The surface this nanobody covers on YrrT, a SAM-dependent methyltransferase from Bacillales, is a largely hydrophobic patch where a helix meets several strands and their neighboring loops. All structures and binding effects described here come from computation, not from experiment.

Target sequence: MTKESLNILDIGFGTGVLTGKLYDAGHHITGLDFSDKMIQIAEEKMPNARLIQWDLTNGFPDQILAAKYDYIVSTYALHHFTDAYKVQLLEQVLPTLKKEGKLLIGDVSFQTEEDHNRCRDRYKDVWDYDEYYFVFEEIKKRLAGNKQIEYTQLSHCGGVFALTPQT

Starting nanobody: EVQLVESGGGLVQPGGSLRLSCTASGMFFFILGMGWYRQAPGNQRELAATISILDRTDYADSVKGRFTISRDKNTVYLQMNSLKPEDTAVYYCHLSVLGFHGGESDYWGQGTQVTVSS

Here is the predicted structure of the unmutated complex.
């Protein structure tokens, strides 16, 4: 099997489980995380990856925005930001996708606000009111223009977003 | 909890075809990969085909050119063509997921029997 090496950005790579699998498969990894501890752990697993300590409250660093990626992935990282700021970050980074590229987000998420509120009510004793969980309808409404965004709900309280470049 | 619902097994003559499917559902998760493993009587479970989150595929040498794995969101398919008696096995759906706190978990289907009888 002949597979070409892909350029992949991982936003909030955490302990590096997903990122490490992509690195071991031979892909070129750029990773972003605010935690110096996560950077130290990931450097041991992925010595040839480009790992950047960065706080996304400052948007994306120029070195990230100057490159082009086949895939951008983010797992469990963006729910810290308001819906408005989530969209600002997405619109800032989406142009870095290559023509056939995809941005994939896996997180606590819901199709509709009603689904979000139902889950919150069901789990109110453990719900984190300082987080801004994804609601597909709200993200889609806030994205500029005719953005291509899809959502697959995989559980009662979670799913995956797939975004593609604007045509 | 994660649940895997498999279908599509059965009895087929050599040279025939079958299509297996497996849908993942349940608790929140991020899919790292899906695949099919098989176990013939007296043997260890072995890989038949995998597909990654990036839709990159890998196949065991014994099935290359005859089997095709594909994925539509949270459902994985295995198209099995030109089946041979040696393909007779229980076929297991495999799912790898990333949990909320960064841990990897693996889940297995109940298995579906594929029998290729001469």
């Amino acid at each position: 099997m002949t597979k070409e090496s892909l350029n992949i950005l991982d936003i909030g790579f955490g302990t590096g489980v997903l990122t490490g699998k992509l690195y071991d498969a031979g892909h070129h990894i750029t990773g972003l995380d605010f935690s110096d501890k996560m950077i130290q752990i990931a450097e041991e697993k992925m010595p040839n990856a480009r790992l950047i300590q960065w706080d996304l409250t400052n948007g994306f660093p120029d070195q990230i925005l100057a490159a082009k990626y086949d895939y951008i992935v983010s797992t469990y990282a963006l729910h810290h930001f308001t819906d408005a700021y989530k969209v600002q970050l997405l619109e800032q980074v989406l142009p870095t996708l290559k023509k056939e590229g995809k941005l994939l987000i896996g997180d606590v998420s819901f199709q509709t606000e009603e689904d979000h509120n139902r889950c919150r009510d069901r789990y109110k004793d453990v719900w984190d009111y300082d987080e801004y969980y994804f609601v597909f309808e709200e993200i889609k409404k806030r994205l500029a223009g005719n953005k291509q965004i899809e959502y697959t709900q995989l559980s009662h309280c979670g799913g995956v977003f797939a975004l593609t470049p604007q045509t | 909890e994660v649940q895997l619902v498999e279908s599509g097994g059965g009895l087929v003559q050599p040279g025939g075809s079958l299509r297996l499917s497996c849908t993942a559902s349940g608790m929140f998760f991020f899919i790292l990969g899906m695949g099919w493993y098989r176990q013939a009587p007296g043997n260890q479970r072995e890989l038949a085909a995998t597909i990654s989150i990036l839709d990159r595929t890998d196949y065991a040498d014994s099935v290359k050119g005859r089997f095709t794995i594909s994925r539509d969101k949270n459902t994985v398919y295995l198209q099995m063509n030109s089946l041979k008696p040696e393909d007779t096995a229980v076929y297991y759906c495999h799912l790898s997921v990333l949990g909320f706190h960064g841990g990897e978990s693996d889940y297995w289907g109940q298995g579906t029997q594929v029998t290729v009888s001469s």

Numbering runs sequentially along each chain, without an antibody scheme. The nanobody reaches the target mainly through its three binding loops, CDR1, CDR2 and CDR3. Each variant is built on, and compared with, the best design so far, initially the starting nanobody. Substitutions are always in the binder.

What do F30Q and R56Y do together? In CDR1, F30 packs against the target's L18, T75, G106 and V160. In CDR2, R56 lies against the target's K3, another positive charge.

Result: The calculation disfavors the pair and finds no reliable pose. Removing the charge repulsion might help while losing the phenylalanine hurts, but this variant cannot separate the two.

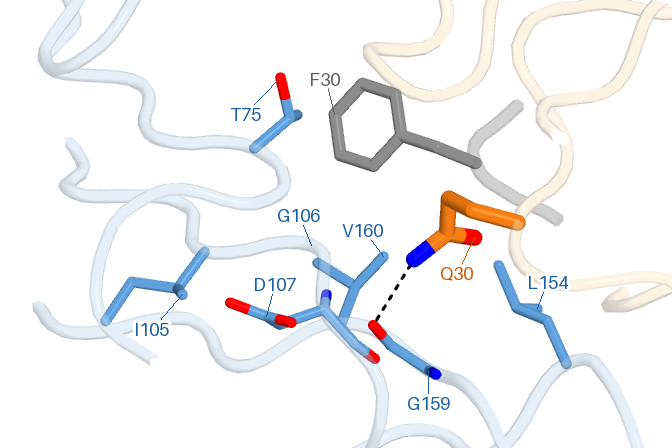
F30Q near the target's T75, G106 and V160, with the old side chain gray, the new one orange and target residues blue. In every panel, a dashed line is a polar contact in that particular model; a bond that most other predictions lack is treated as absent in the text.

What about F30Q alone? Only the ring lying against the target's L18 and V160 is replaced.

Result: The modelled interface deteriorates sharply, and the binder's placement is uncertain. A polar amide is probably a poor occupant of this greasy site. The milder setback with R56Y hints at some compensation, though neither pose is dependable.

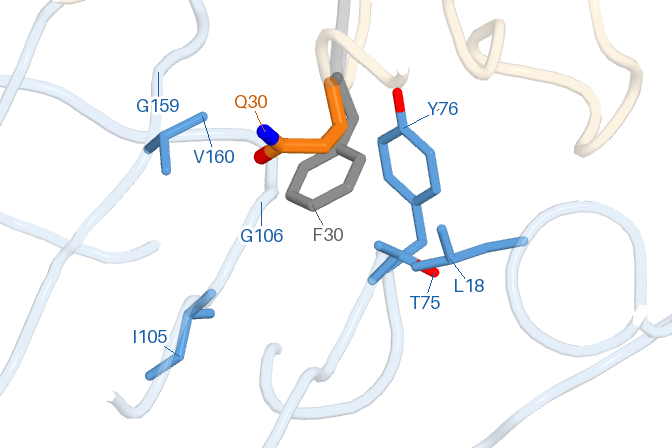
F30Q laid onto the earlier design's pose, with the target's L18, T75, G106 and V160.

How does F30R fare? It offers a long, charged side chain to the same target patch around G106 and V160.

Result: This variant is strongly disfavored, again without a trustworthy pose. Burying a charge among nonpolar groups is likely to be costly.

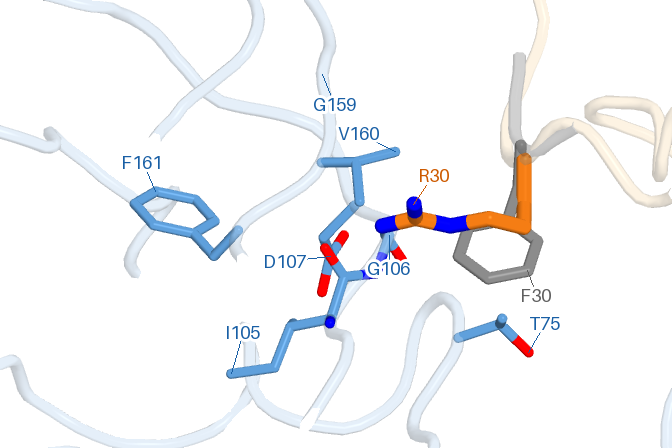
F30R laid onto the earlier design's pose, with the target's T75, G106 and V160.

What happens with F30M and I53L? Both keep hydrophobic character, one at the F30 site and the other where CDR2's I53 grazes the target's L18 and L104.

Result: The modelled interface deteriorates, and no pose is convincing. Hydrophobicity alone seems insufficient, though either change of shape could be responsible.

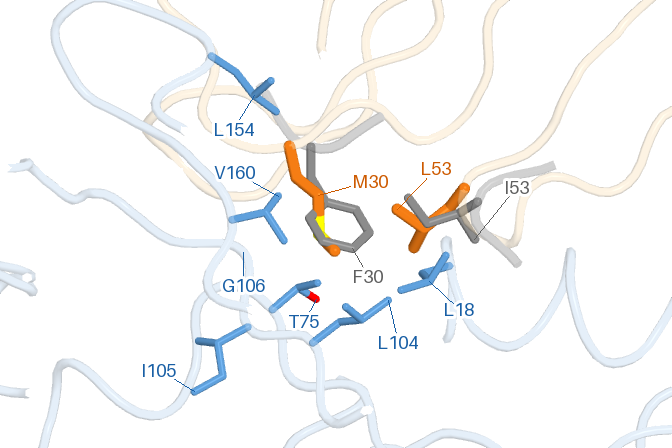
F30M and I53L, with the target's L18, T75, L104 and V160.

What is the effect of R56S with D58Y? In CDR2, R56 neighbors the target's K3, while D58 has no consistent partner.

Result: The calculation disfavors this variant and cannot place it reliably. Removing the like-charge pairing is not enough to improve this combination, and the contacts do not explain the decline.

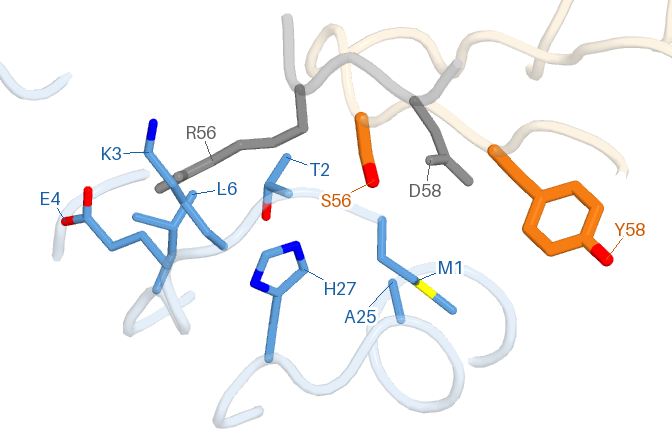
R56S and D58Y, with the target's K3, L6, A25 and H27.

How do L54F and G99F compare? In CDR2, L54 rests on the target's L22 and Y71; in CDR3, G99 only brushes the target's Y76.

Result: The modelled interface deteriorates greatly, with no settled pose. Either ring may crowd its surroundings, and replacing glycine could also restrict the loop.

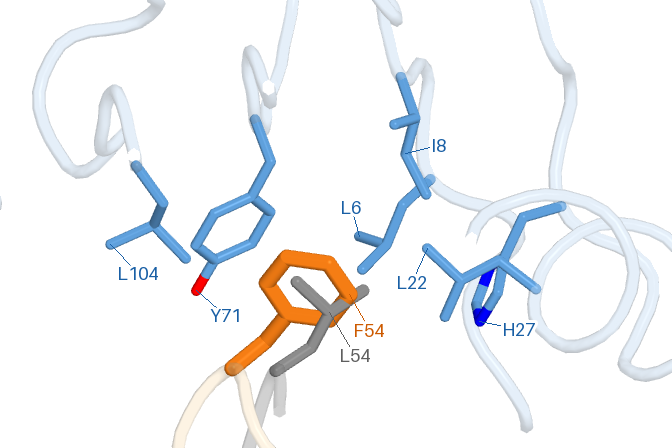
L54F, with the target's I8, L22, Y71 and L104.

What follows from L32F and E104S? CDR1's L32 packs against the target's L18 and K21, and CDR3's E104 forms a salt bridge with that same lysine.

Result: The pair is heavily disfavored, and its pose is unreliable. Added bulk against the helix and loss of the acidic partner are both plausible causes.

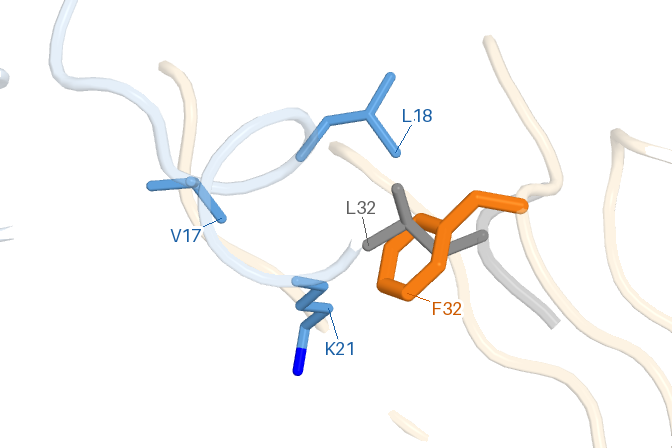
L32F, with the target's V17, L18 and K21.

What does G26S change? This CDR1 glycine lightly touches the target's L154 and S155.

Result: The modelled interface deteriorates. Serine keeps the same faint contacts, so they offer no explanation; the loop may rely on glycine's backbone freedom.

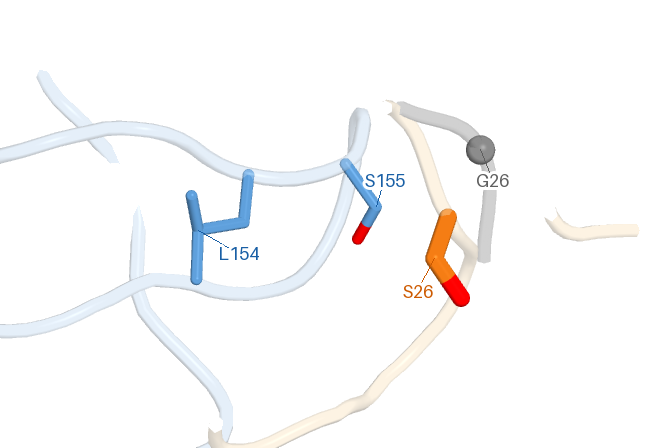
G26S, with the target's L154 and S155.

How does F30H behave? It puts a different aromatic ring where phenylalanine meets the target's L18, T75, G106 and V160.

Result: The calculation strongly disfavors it and yields no dependable pose. Histidine is smaller and more polar, which suggests that the site needs a nonpolar ring in particular.

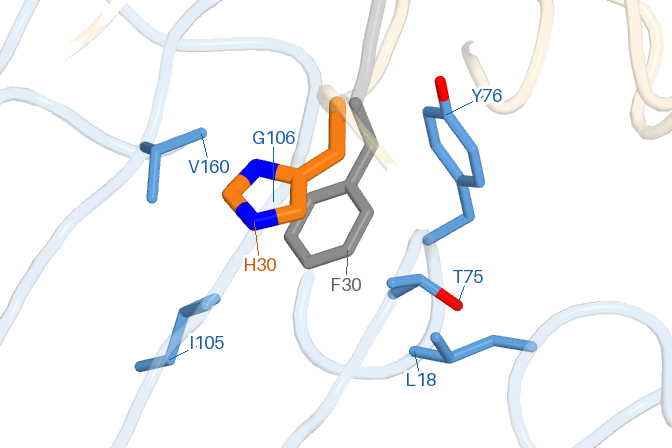
F30H laid onto the earlier design's pose, with the target's L18, T75, G106 and V160.

What about F28L with I53Y? The backbone of CDR1's F28 hydrogen-bonds to the target's S155, while I53 skims the target's L18 and L104.

Result: The modelled interface deteriorates markedly, leaving the pose in doubt. Leucine could in principle keep a backbone bond, so altered loop packing or crowding by tyrosine may be involved.

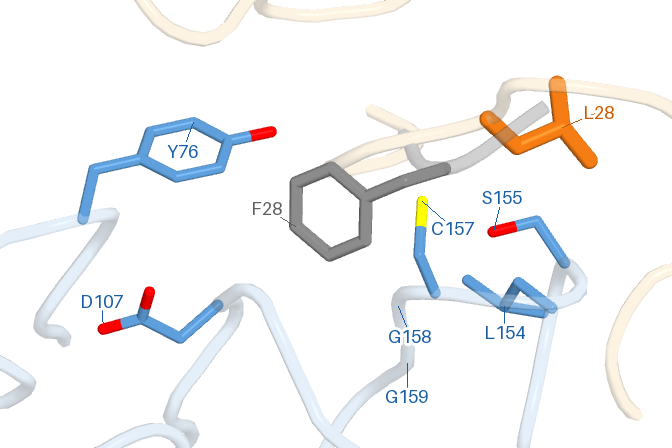
F28L, with the target's L154, S155 and C157.

What do D58N and L98A bring? D58 has no steady contact. CDR3's L98 packs against the target's V17, T75 and Y76, and its backbone hydrogen-bonds to Y76.

Result: This variant is strongly disfavored and has no clear pose. Losing leucine's packing is the likelier cause, although D58N is not tested separately.

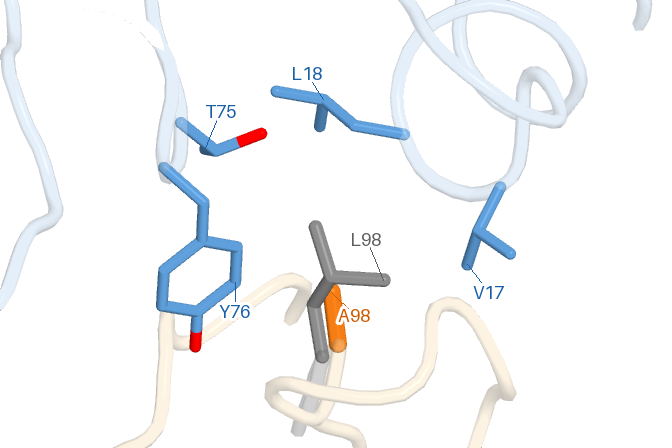
L98A, with the target's V17, T75 and Y76.

How does F29I fare? In CDR1, F29 makes only glancing contact with the target's Y76 and L154.

Result: The calculation favors it, and it becomes the best design so far. I29 packs against the target's Y76, D107, V108, G158 and G159. The compact, branched side chain apparently fits where the ring does not. Elsewhere, the binder's I53 settles onto the target's L18, and R56 onto A25.

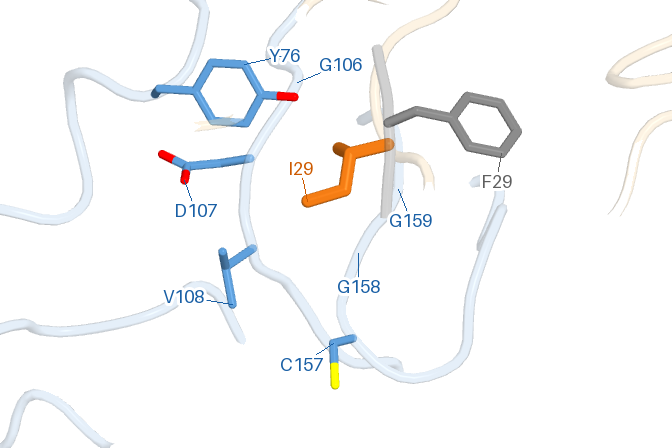
F29I, with the target's Y76, D107, V108, G158 and G159.

With I29 carried forward, what do I29G and F30L do? I29 sits among the target's Y76, V108 and G159, and F30 covers its L18, T75, G106 and V160.

Result: The modelled interface deteriorates severely. G29 merely grazes the target's L154, L30 keeps only G106 and V160, and the binder's F28 loses its bond to S155. New contacts, including a salt bridge from the binder's D55 to the target's K102, do not compensate. Shrinking both side chains probably leaves the site underfilled.

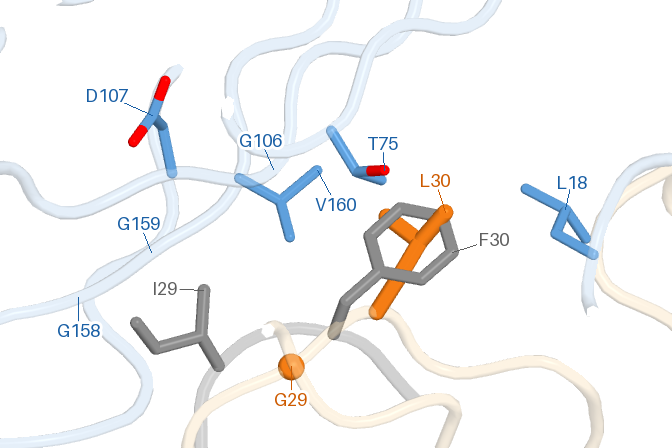
I29G and F30L, with the target's L18, T75, G106, G159 and V160.

What happens with T57I and S96D? Neither T57 in CDR2 nor S96 in CDR3 touches the target consistently.

Result: The modelled interface improves, and both substitutions are carried forward in the best design so far. D96 forms a salt bridge with the target's K21, while I57 still has no steady partner. The charge pair is the likely reason, though it is not isolated. The binder also gains packing from F28 to L154, I53 to K21 and E104 to V17, and loses it from I29 to G159 and R56 to A25.

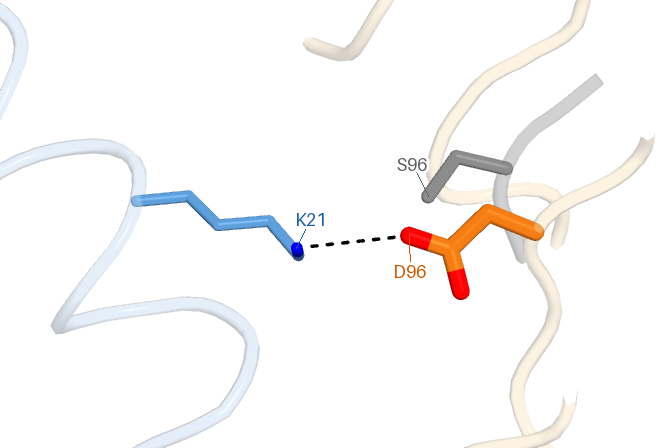
S96D, with the target's K21.

How do G26V and I29L perform? G26 brushes the target's S155, H156 and C157. I29 packs against its Y76, D107, V108 and G158, and shares a backbone hydrogen bond with G159.

Result: The calculation strongly disfavors the pair and finds no secure pose. Valine may constrain the loop, or leucine may branch in the wrong place.

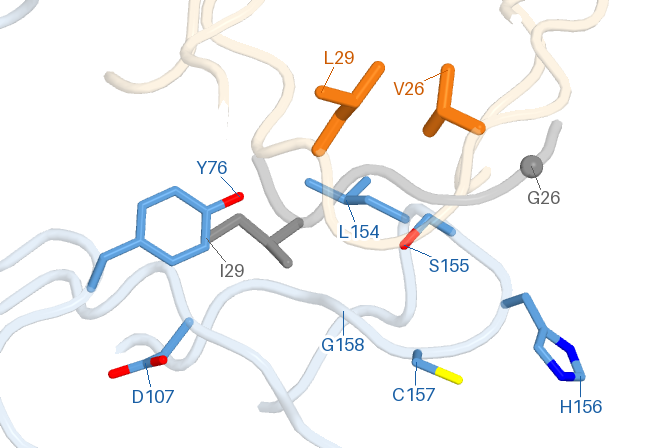
I29L and G26V, with the target's Y76, D107, S155, H156 and G158.

What is the effect of F28L with I29P? F28 packs against the target's L154 and S155 and bonds to S155 through its backbone, while I29 is bonded to the target's G159.

Result: The modelled interface deteriorates sharply. L28 keeps only the L154 contact, and P29 just skims Y76 and L154, although the binder's F30 gains a backbone bond to Y76. Proline has no backbone NH and restricts the chain, which may unseat the loop, but F28L could contribute too.

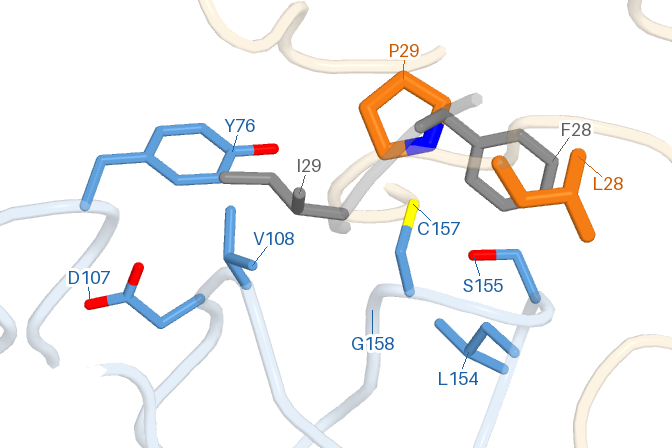
I29P and F28L, with the target's Y76, V108, L154, S155 and G158.

What does F28Y do? It adds a hydroxyl to the ring resting on the target's L154 and S155.

Result: The variant is disfavored by the calculation. Y28 gains a hydrogen bond to L154's backbone and keeps the bond to S155, but no longer packs against S155, and the binder's I53 slips off K21. The extra bond perhaps costs a better overall fit.

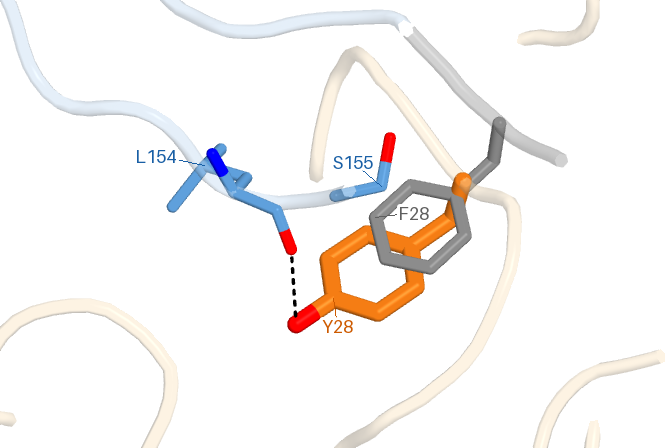
F28Y, with the target's L154 and S155.

How does L54A compare? It shortens the leucine lying against the target's L22 and Y71.

Result: The modelled interface deteriorates greatly. A54 makes no steady contact, and the binder also loses packing from I29 to G158 and I53 to K21. Leucine appears to be an anchor that helps seat the rest of the interface.

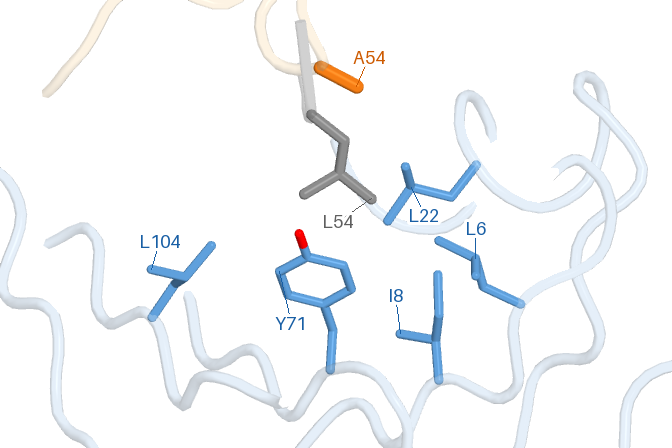
L54A, with the target's I8, L22, Y71 and L104.

The best design overall carries F29I, T57I and S96D. The calculation favors it strongly over the start, although its predicted interface is only moderately confident.

Final nanobody: EVQLVESGGGLVQPGGSLRLSCTASGMFIFILGMGWYRQAPGNQRELAATISILDRIDYADSVKGRFTISRDKNTVYLQMNSLKPEDTAVYYCHLDVLGFHGGESDYWGQGTQVTVSS

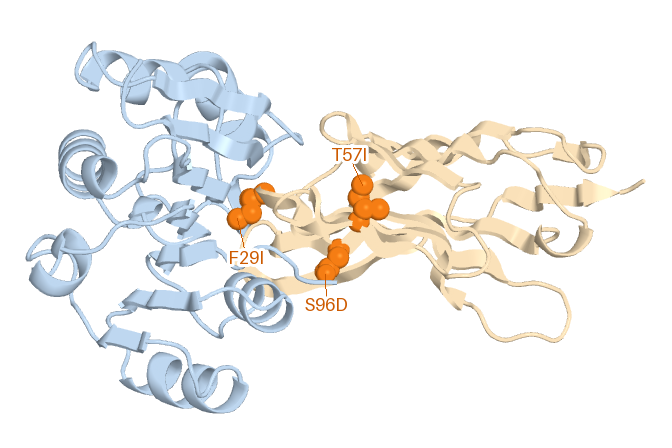
The whole final complex, with the target pale blue, the binder pale orange and side chains that differ from the start as orange spheres.

For this target, the predictions favor a closely fitted, hydrophobic CDR1: isoleucine at 29 against the target's Y76 and V108, phenylalanine at 30 over G106 and V160, and phenylalanine at 28 beside L154 and S155. In CDR2 they favor leucine at 54 against L22 and Y71. The binder's L32, I53, L98 and F100 extend the nonpolar contact, though none is tested alone. The target's K21 appears to suit acidic partners, supplied by D96 and E104.

The predictions argue against polar or charged side chains at 30, alanine at 54, tyrosine at 28 and replacing G26. They favor matching each side chain's shape to its site, since neither added bulk nor an extra hydrogen bond reliably improves the modelled interface.